# Fitting a nanobody to a RelE/ParE family toxin

The starting design is a nanobody that lies across two helices and a neighboring strand of its target, a RelE/ParE family toxin from a type II toxin-antitoxin system in Cyanobacteriota. All structures and binding outcomes here are computed rather than measured.

Target: MSANLPIFLDSRAEEDLDAAAQWYAQQSAELALEFLDAVDAAFGFIAQFSKAGREVADGIRRVLTKKFPFCVYYKVDDGQVVIVAVLHFRRSPEAWQQRLE

Starting nanobody: QVQLQESGGGLVQAGGSLRLSCAASGRTSSIYIMGWFRQAPGKEREFVAAIYYVAGIPYDADSVKGRFAISRDNAKNTVYLQMNSLKPEDTAVYYCAARGFSSGVLDENGPDYWGQGTQVTVSS

Here is the predicted structure of the unmutated complex.
Amino acid sequence: MSANLPIFLDSRAEEDLDAAAQWYAQQSAELALEFLDAVDAAFGFIAQFSKAGREVADGIRRVLTKKFPFCVYYKVDDGQVVIVAVLHFRRSPEAWQQRLE
Amino acid sequence: QVQLQESGGGLVQAGGSLRLSCAASGRTSSIYIMGWFRQAPGKEREFVAAIYYVAGIPYDADSVKGRFAISRDNAKNTVYLQMNSLKPEDTAVYYCAARGFSSGVLDENGPDYWGQGTQVTVSS
């Protein structure tokens, strides 16, 4: 079996996850856990199939989470996946594009 | 890459409390979930509790629900297991475990990293 690529979260992607998880946790702890599990599943898919995500800019790809309306934006840098953003799919592209500067 | 060091184990009377700590060092930015497993003599290692490291959202096994609480200290890369209302059945070696960003919840086949374990003994 081929090895999965290691995944790293940019600090702003960590903030995205924290904010979204806290928002779901205010509704119920179970929703927050389901959301985090869905995000982790998306990370696992990216680690195994890093070129399967839709390219949305040069070198930047995205994958949708299952069940939840979020996009995981990432790049592959020196054989590693760097998660750039985890944002609601209705967020404007500027939200993650500003992080590429 | 990641090293995990447990502390806080020991001997305690039934009904008592104990707090375990697990300090993570090395490439801790790769950790998504940290948690605790335990193994009693002659039994298989079993899940106790875990916390999503970034968001601080905990979950635990039914056998300890309401008695144990997992928490974290971001500043020290440390996760705690507060164990209350201890019973002799809680006697075990407690292992800290961590998993990176790969798939699913923390289960016995999932951790990427293990601590060396700390003994908790609950006497009658």

Residues are numbered sequentially along each chain, without an antibody numbering scheme. The binder's CDR2 loop covers the target's helical L33 and L36, while CDR1 and CDR3 reach its strand at I7, F8 and L9. Both of these loops also meet the target's D40 and F43.

## 1. R99→L

Per the model, R99→L weakens recognition of the target. In CDR3, R99 forms a salt bridge with the target's D40, whereas uncharged leucine finds no lasting partner. Contacts shift elsewhere too: the binder's S29 gains a backbone hydrogen bond to the target's L9, while its Y59 loses touch with L33. The missing charge pair is the likeliest cost, and arginine stays.

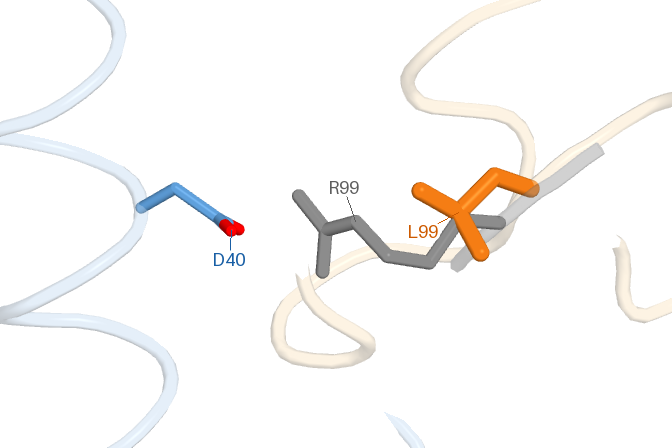
R99→L beside the target's D40, with the old side chain in gray, the new one in orange and the target in blue. Only one of the repeated predictions is pictured each time, with dashes for its possible hydrogen bonds; the text goes by what most predictions agree on, which may be fewer bonds.

## 2. R99→P/S102→G

After R99→P/S102→G, the binder is expected to show a large loss in affinity. The model cannot place it reliably, so there are no new contacts to read. Both original CDR3 residues engage the target's D40, R99 by charge and S102 through its backbone. Proline removes the charge and may distort the loop, but this mutant cannot separate the two replacements. Neither is kept.

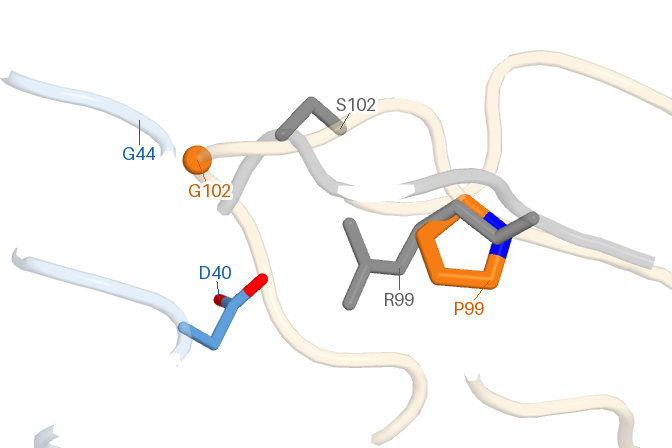
R99→P/S102→G near the target's D40 and G44.

## 3. Y32→F/F101→P

The predicted effect of Y32→F/F101→P on binding is strongly positive. In CDR1, Y32 hydrogen-bonds to the backbone of the target's L36 and rests against D40 and F43. Phenylalanine gives up that bond, keeps the other contacts and reaches L9. In CDR3, P101 retains F101's hold on the target's I7 and F43 but lets go of L9.

The target's L9 thus passes from one loop to the other. A ring without a hydroxyl may suit this greasy patch, and proline may steady CDR3, though neither can be credited alone. This mutant becomes the best design so far.

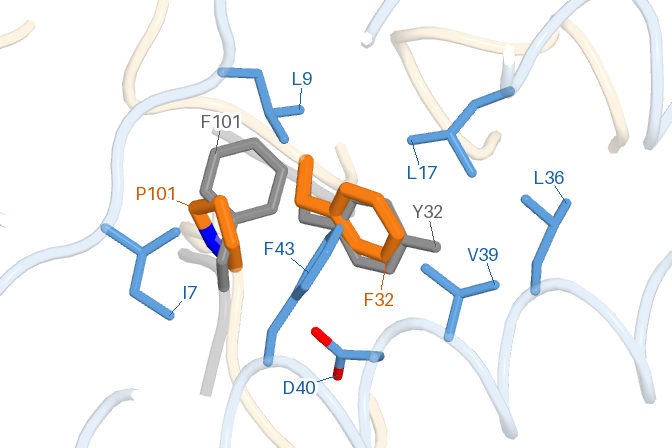
Y32→F/F101→P among the target's I7, L9, L36, D40 and F43.

## 4. R27→G/Y52→L

Judged against the best design so far, R27→G/Y52→L gives much poorer predicted binding. In CDR1, R27 lies against the target's F8 and hydrogen-bonds to Q80, and glycine does neither. The binder also docks differently: where CDR2's Y52 covered the target's L33 and L36, leucine meets L36, D40 and F43. Trimming two large side chains may remove the supports for the original orientation. Both replacements are dropped.

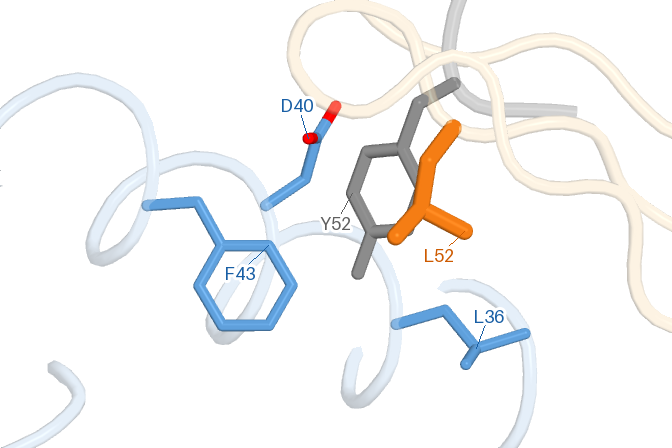
Y52→L by the target's L36, D40 and F43, with the old binder laid onto the new pose.

## 5. V54→H

Computed affinity after V54→H stands below that of the best design so far. In CDR2, V54 touches the target's E14 and L17. Histidine adds a hydrogen bond to E14 but leaves L17, and the binder's F32 loses L9. The polar bond apparently does not repay what the bulkier, more polar ring disturbs, so valine stays.

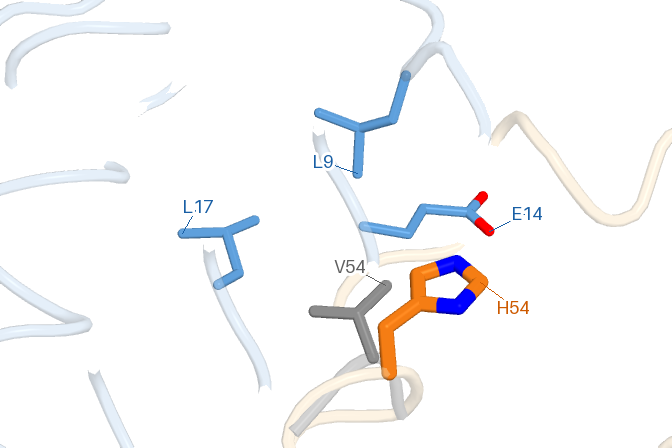
V54→H near the target's L9, E14 and L17.

## 6. Y52→H/I57→Y

The model has Y52→H/I57→Y severely impairing recognition. Histidine keeps the target's L36 but loses L33. Further along CDR2, tyrosine retains isoleucine's contacts with the target's A32, L33 and L36 and extends to A21 and A25. Meanwhile, the backbone of the binder's A55 loses its hydrogen bond to Q22.

The larger ring may push the loop out of place, or histidine may be a poor cover for leucines. Either way, the wider reach brings no net benefit, and the pair is discarded.

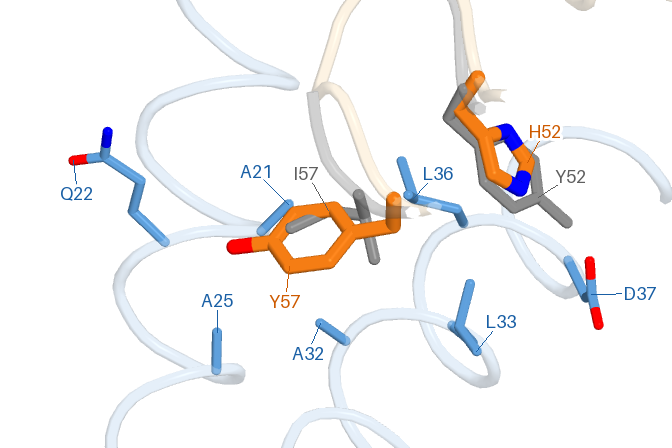
Y52→H/I57→Y against the target's A21, Q22, A25, A32, L33 and L36.

## 7. V54→H/A55→N

With V54→H/A55→N, predicted affinity falls far below that of the best design so far. No dependable complex emerges. Before the change, V54 meets the target's E14 and L17, while A55 sits against L36 and bonds to Q22 through its backbone. Histidine alone did less harm, which suggests that the larger, polar asparagine adds trouble, by itself or in combination. Neither is carried forward.

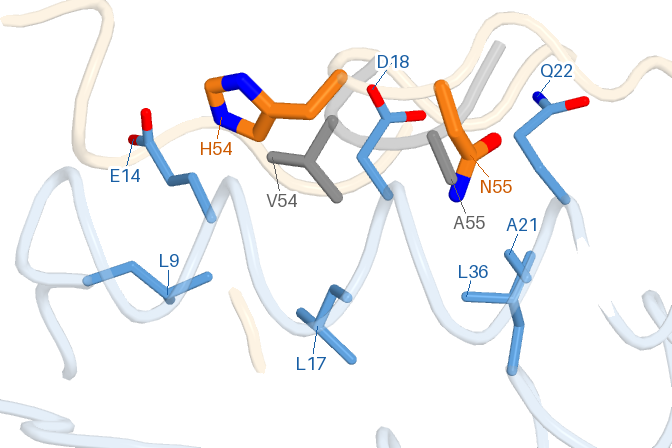
V54→H/A55→N near the target's E14, L17, Q22 and L36.

## 8. S102→G

The effect of S102→G on modelled binding is positive. Serine and glycine both make a backbone hydrogen bond to the target's D40, so the contacts do not explain the gain. Glycine may let CDR3 turn more comfortably against the helix. The result also points toward R99→P as the problem in mutant 2, although the surrounding sequence has since changed. G102 joins F32 and P101 in the best design so far.

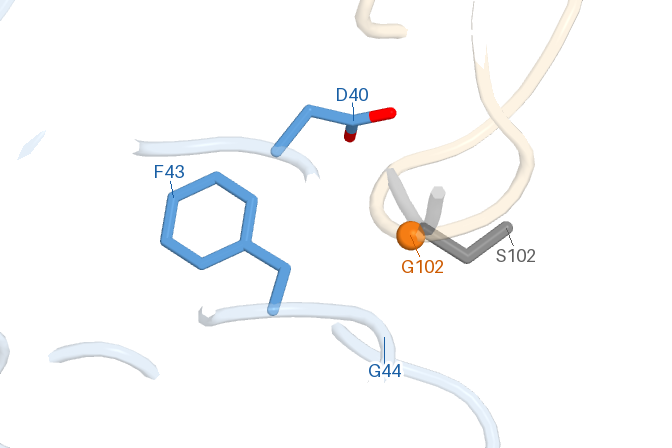
S102→G beside the target's D40, F43 and G44.

## 9. V105→T

Compared with the best design so far, V105→T makes little difference to predicted binding. This CDR3 valine has no consistent contact with the target, and threonine only grazes D37. A similarly shaped side chain at the edge of the interface plausibly has little to gain or lose. Valine remains.

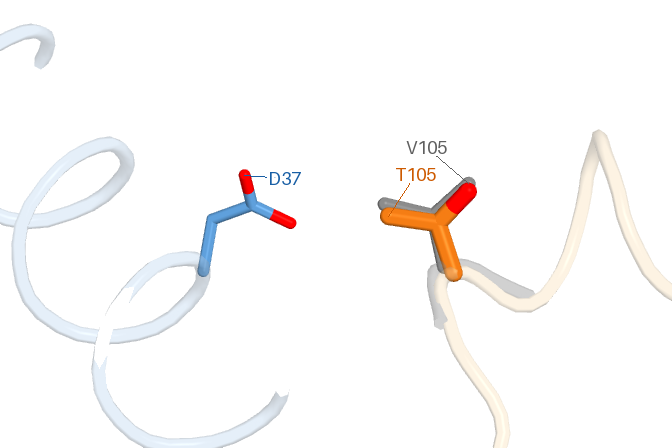
V105→T near the target's D37.

## 10. A55→Y/P101→M

Expected affinity after A55→Y/P101→M lies far below that of the best design so far. The model finds no convincing way to dock this mutant. Tyrosine may crowd the spot where A55 meets the target's Q22 and L36, while methionine removes proline's constraint on the loop beside I7 and F43. Either could be responsible, and both are set aside.

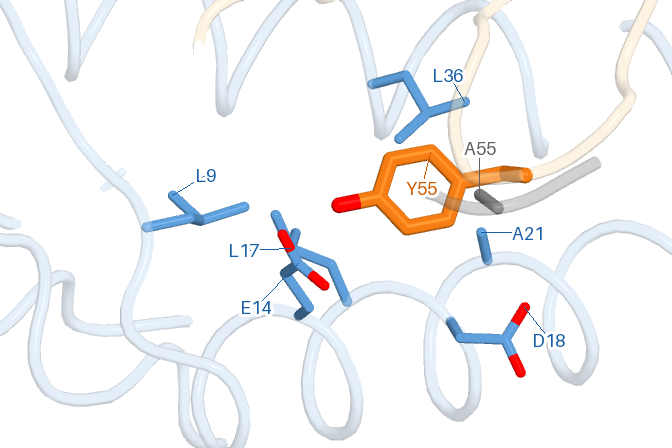
A55→Y near the target's L17, D18, A21 and L36.

## 11. V54→I/S103→G

According to the model, V54→I/S103→G leaves recognition about the same. Isoleucine keeps the target's E14 but loses L17, and position 103 in CDR3 just brushes D40 as either serine or glycine. In CDR1, F32 trades the target's L9 for L17, S29 loses its backbone bond to L9, and S30 leaves F8. The rearrangement seems to balance out and is not adopted.

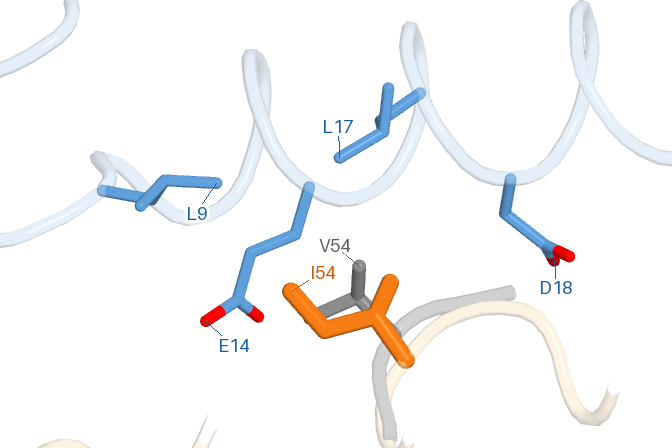
V54→I among the target's L9, E14, L17 and D18.

## 12. S103→G

After S103→G alone, the binder is predicted to roughly match the best design so far. Contact with the target's D40 is faint before and after, suggesting that the serine side chain contributes little. The benefit of glycine at 102 does not extend to its neighbor, and S103 stays.

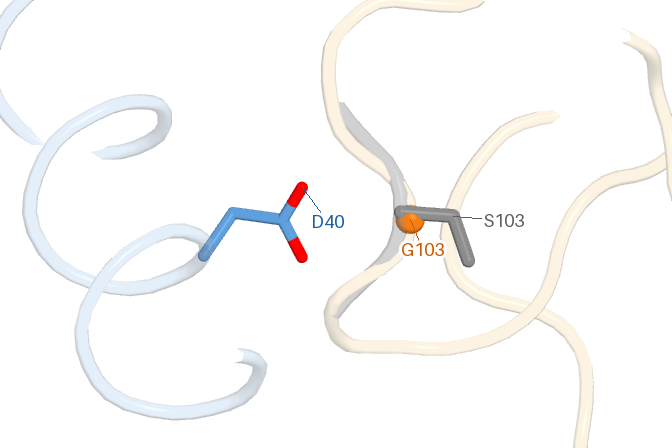
S103→G beside the target's D40.

## 13. I33→T

The computed effect of I33→T on binding is essentially neutral. Although it follows F32 in CDR1, neither isoleucine nor threonine maintains contact with the target, which probably explains why the added polarity matters so little. The binder keeps I33.

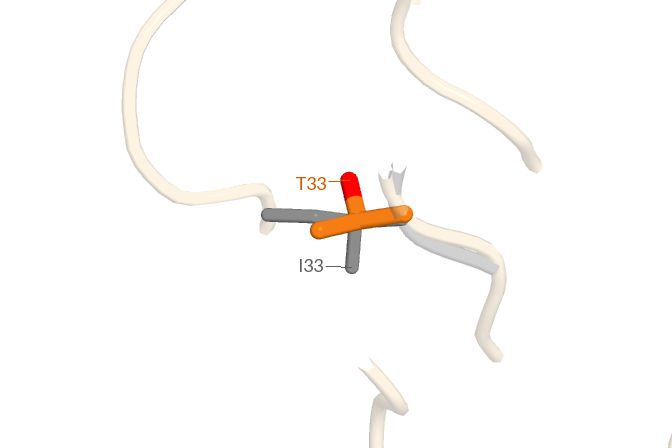
I33→T, with no target residue close enough to be drawn.

## 14. V54→I

Against the best design so far, V54→I alone brings no clear change in predicted binding. Again isoleucine holds the target's E14 while the binder's F32 takes over L17. The binder's S103 gains a backbone hydrogen bond to D40, but R27, S29 and S30 give up contacts with the target's Q80, L9 and F8, respectively.

Histidine also lost L17 but fared worse, perhaps because F32 did not step in to cover it. With no advantage from isoleucine, valine stays.

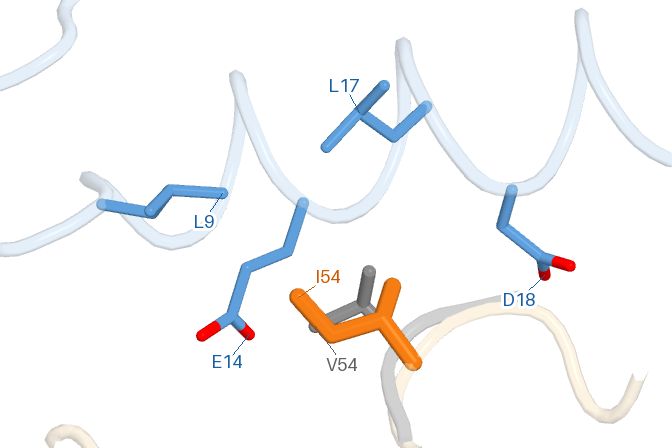
V54→I near the target's L9, E14, L17 and D18.

## 15. F32→L/A55→L

Modelled affinity after F32→L/A55→L stands far below that of the best design so far. Leucine at 32 keeps the target's D40 but loses L9 and F43. Leucine at 55 retains L36 and reaches L17 and D18, but the backbone bond to Q22 disappears. The binder's S29, V54 and I57 also slip from L9, L17 and A32, respectively.

One site may now be underfilled and the other overfilled, though their shares of the loss are unknown. The pair is not kept.

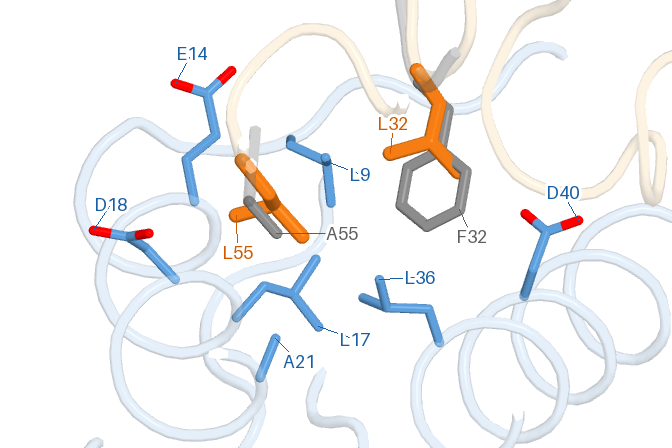
F32→L/A55→L among the target's L9, L17, D18, L36 and D40.

## 16. Y59→R

Per the model, Y59→R leaves recognition essentially intact. At the end of CDR2, arginine preserves tyrosine's contact with the target's L33 and adds a salt bridge to D37, which also gains a hydrogen bond from the binder's Y52. However, the framework residue R72 loses its salt bridge to the target's D18. The changes may cancel, and tyrosine stays.

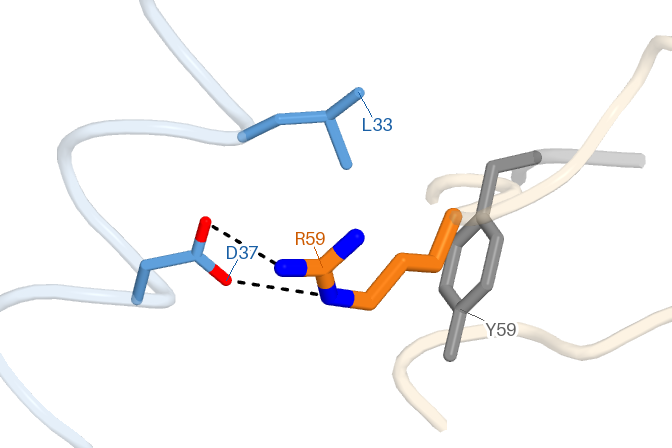
Y59→R beside the target's L33 and D37.

## What this target wants

The best design overall is mutant 8, carrying Y32→F/F101→P/S102→G. Its predicted binding is far better than that of the starting nanobody, and its interface is modelled with confidence.

Final nanobody: QVQLQESGGGLVQAGGSLRLSCAASGRTSSIFIMGWFRQAPGKEREFVAAIYYVAGIPYDADSVKGRFAISRDNAKNTVYLQMNSLKPEDTAVYYCAARGPGSGVLDENGPDYWGQGTQVTVSS

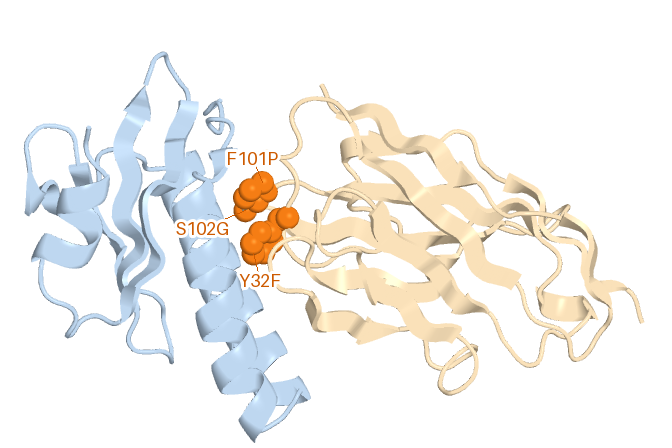
The final complex, with the target in pale blue, the binder in pale orange and the side chains that differ from the start as orange spheres.

The predictions favor nonpolar cover for the target's I7, L9 and F43, supplied by phenylalanine at binder position 32 together with proline at 101. At the target's D40, they favor a positive charge from R99 and backbone hydrogen bonds from CDR3, with glycine preferred to serine at 102.

Over the target's L33 and L36, the favored design keeps an aromatic Y52, a branched I57 and a small A55 whose backbone reaches Q22. Position 54 suits valine or isoleucine, and the long R27 meets the target's F8 and Q80. Positions 33, 59, 103 and 105 tolerate the replacements tried.

The predictions argue against removing R99's charge or putting histidine at 54. They also discourage enlarging 55 or 57 and shrinking 27, 32 or 52, although those replacements were tried only in pairs. An extra hydrogen bond or salt bridge is no guarantee of better predicted binding when it comes at the expense of the existing fit.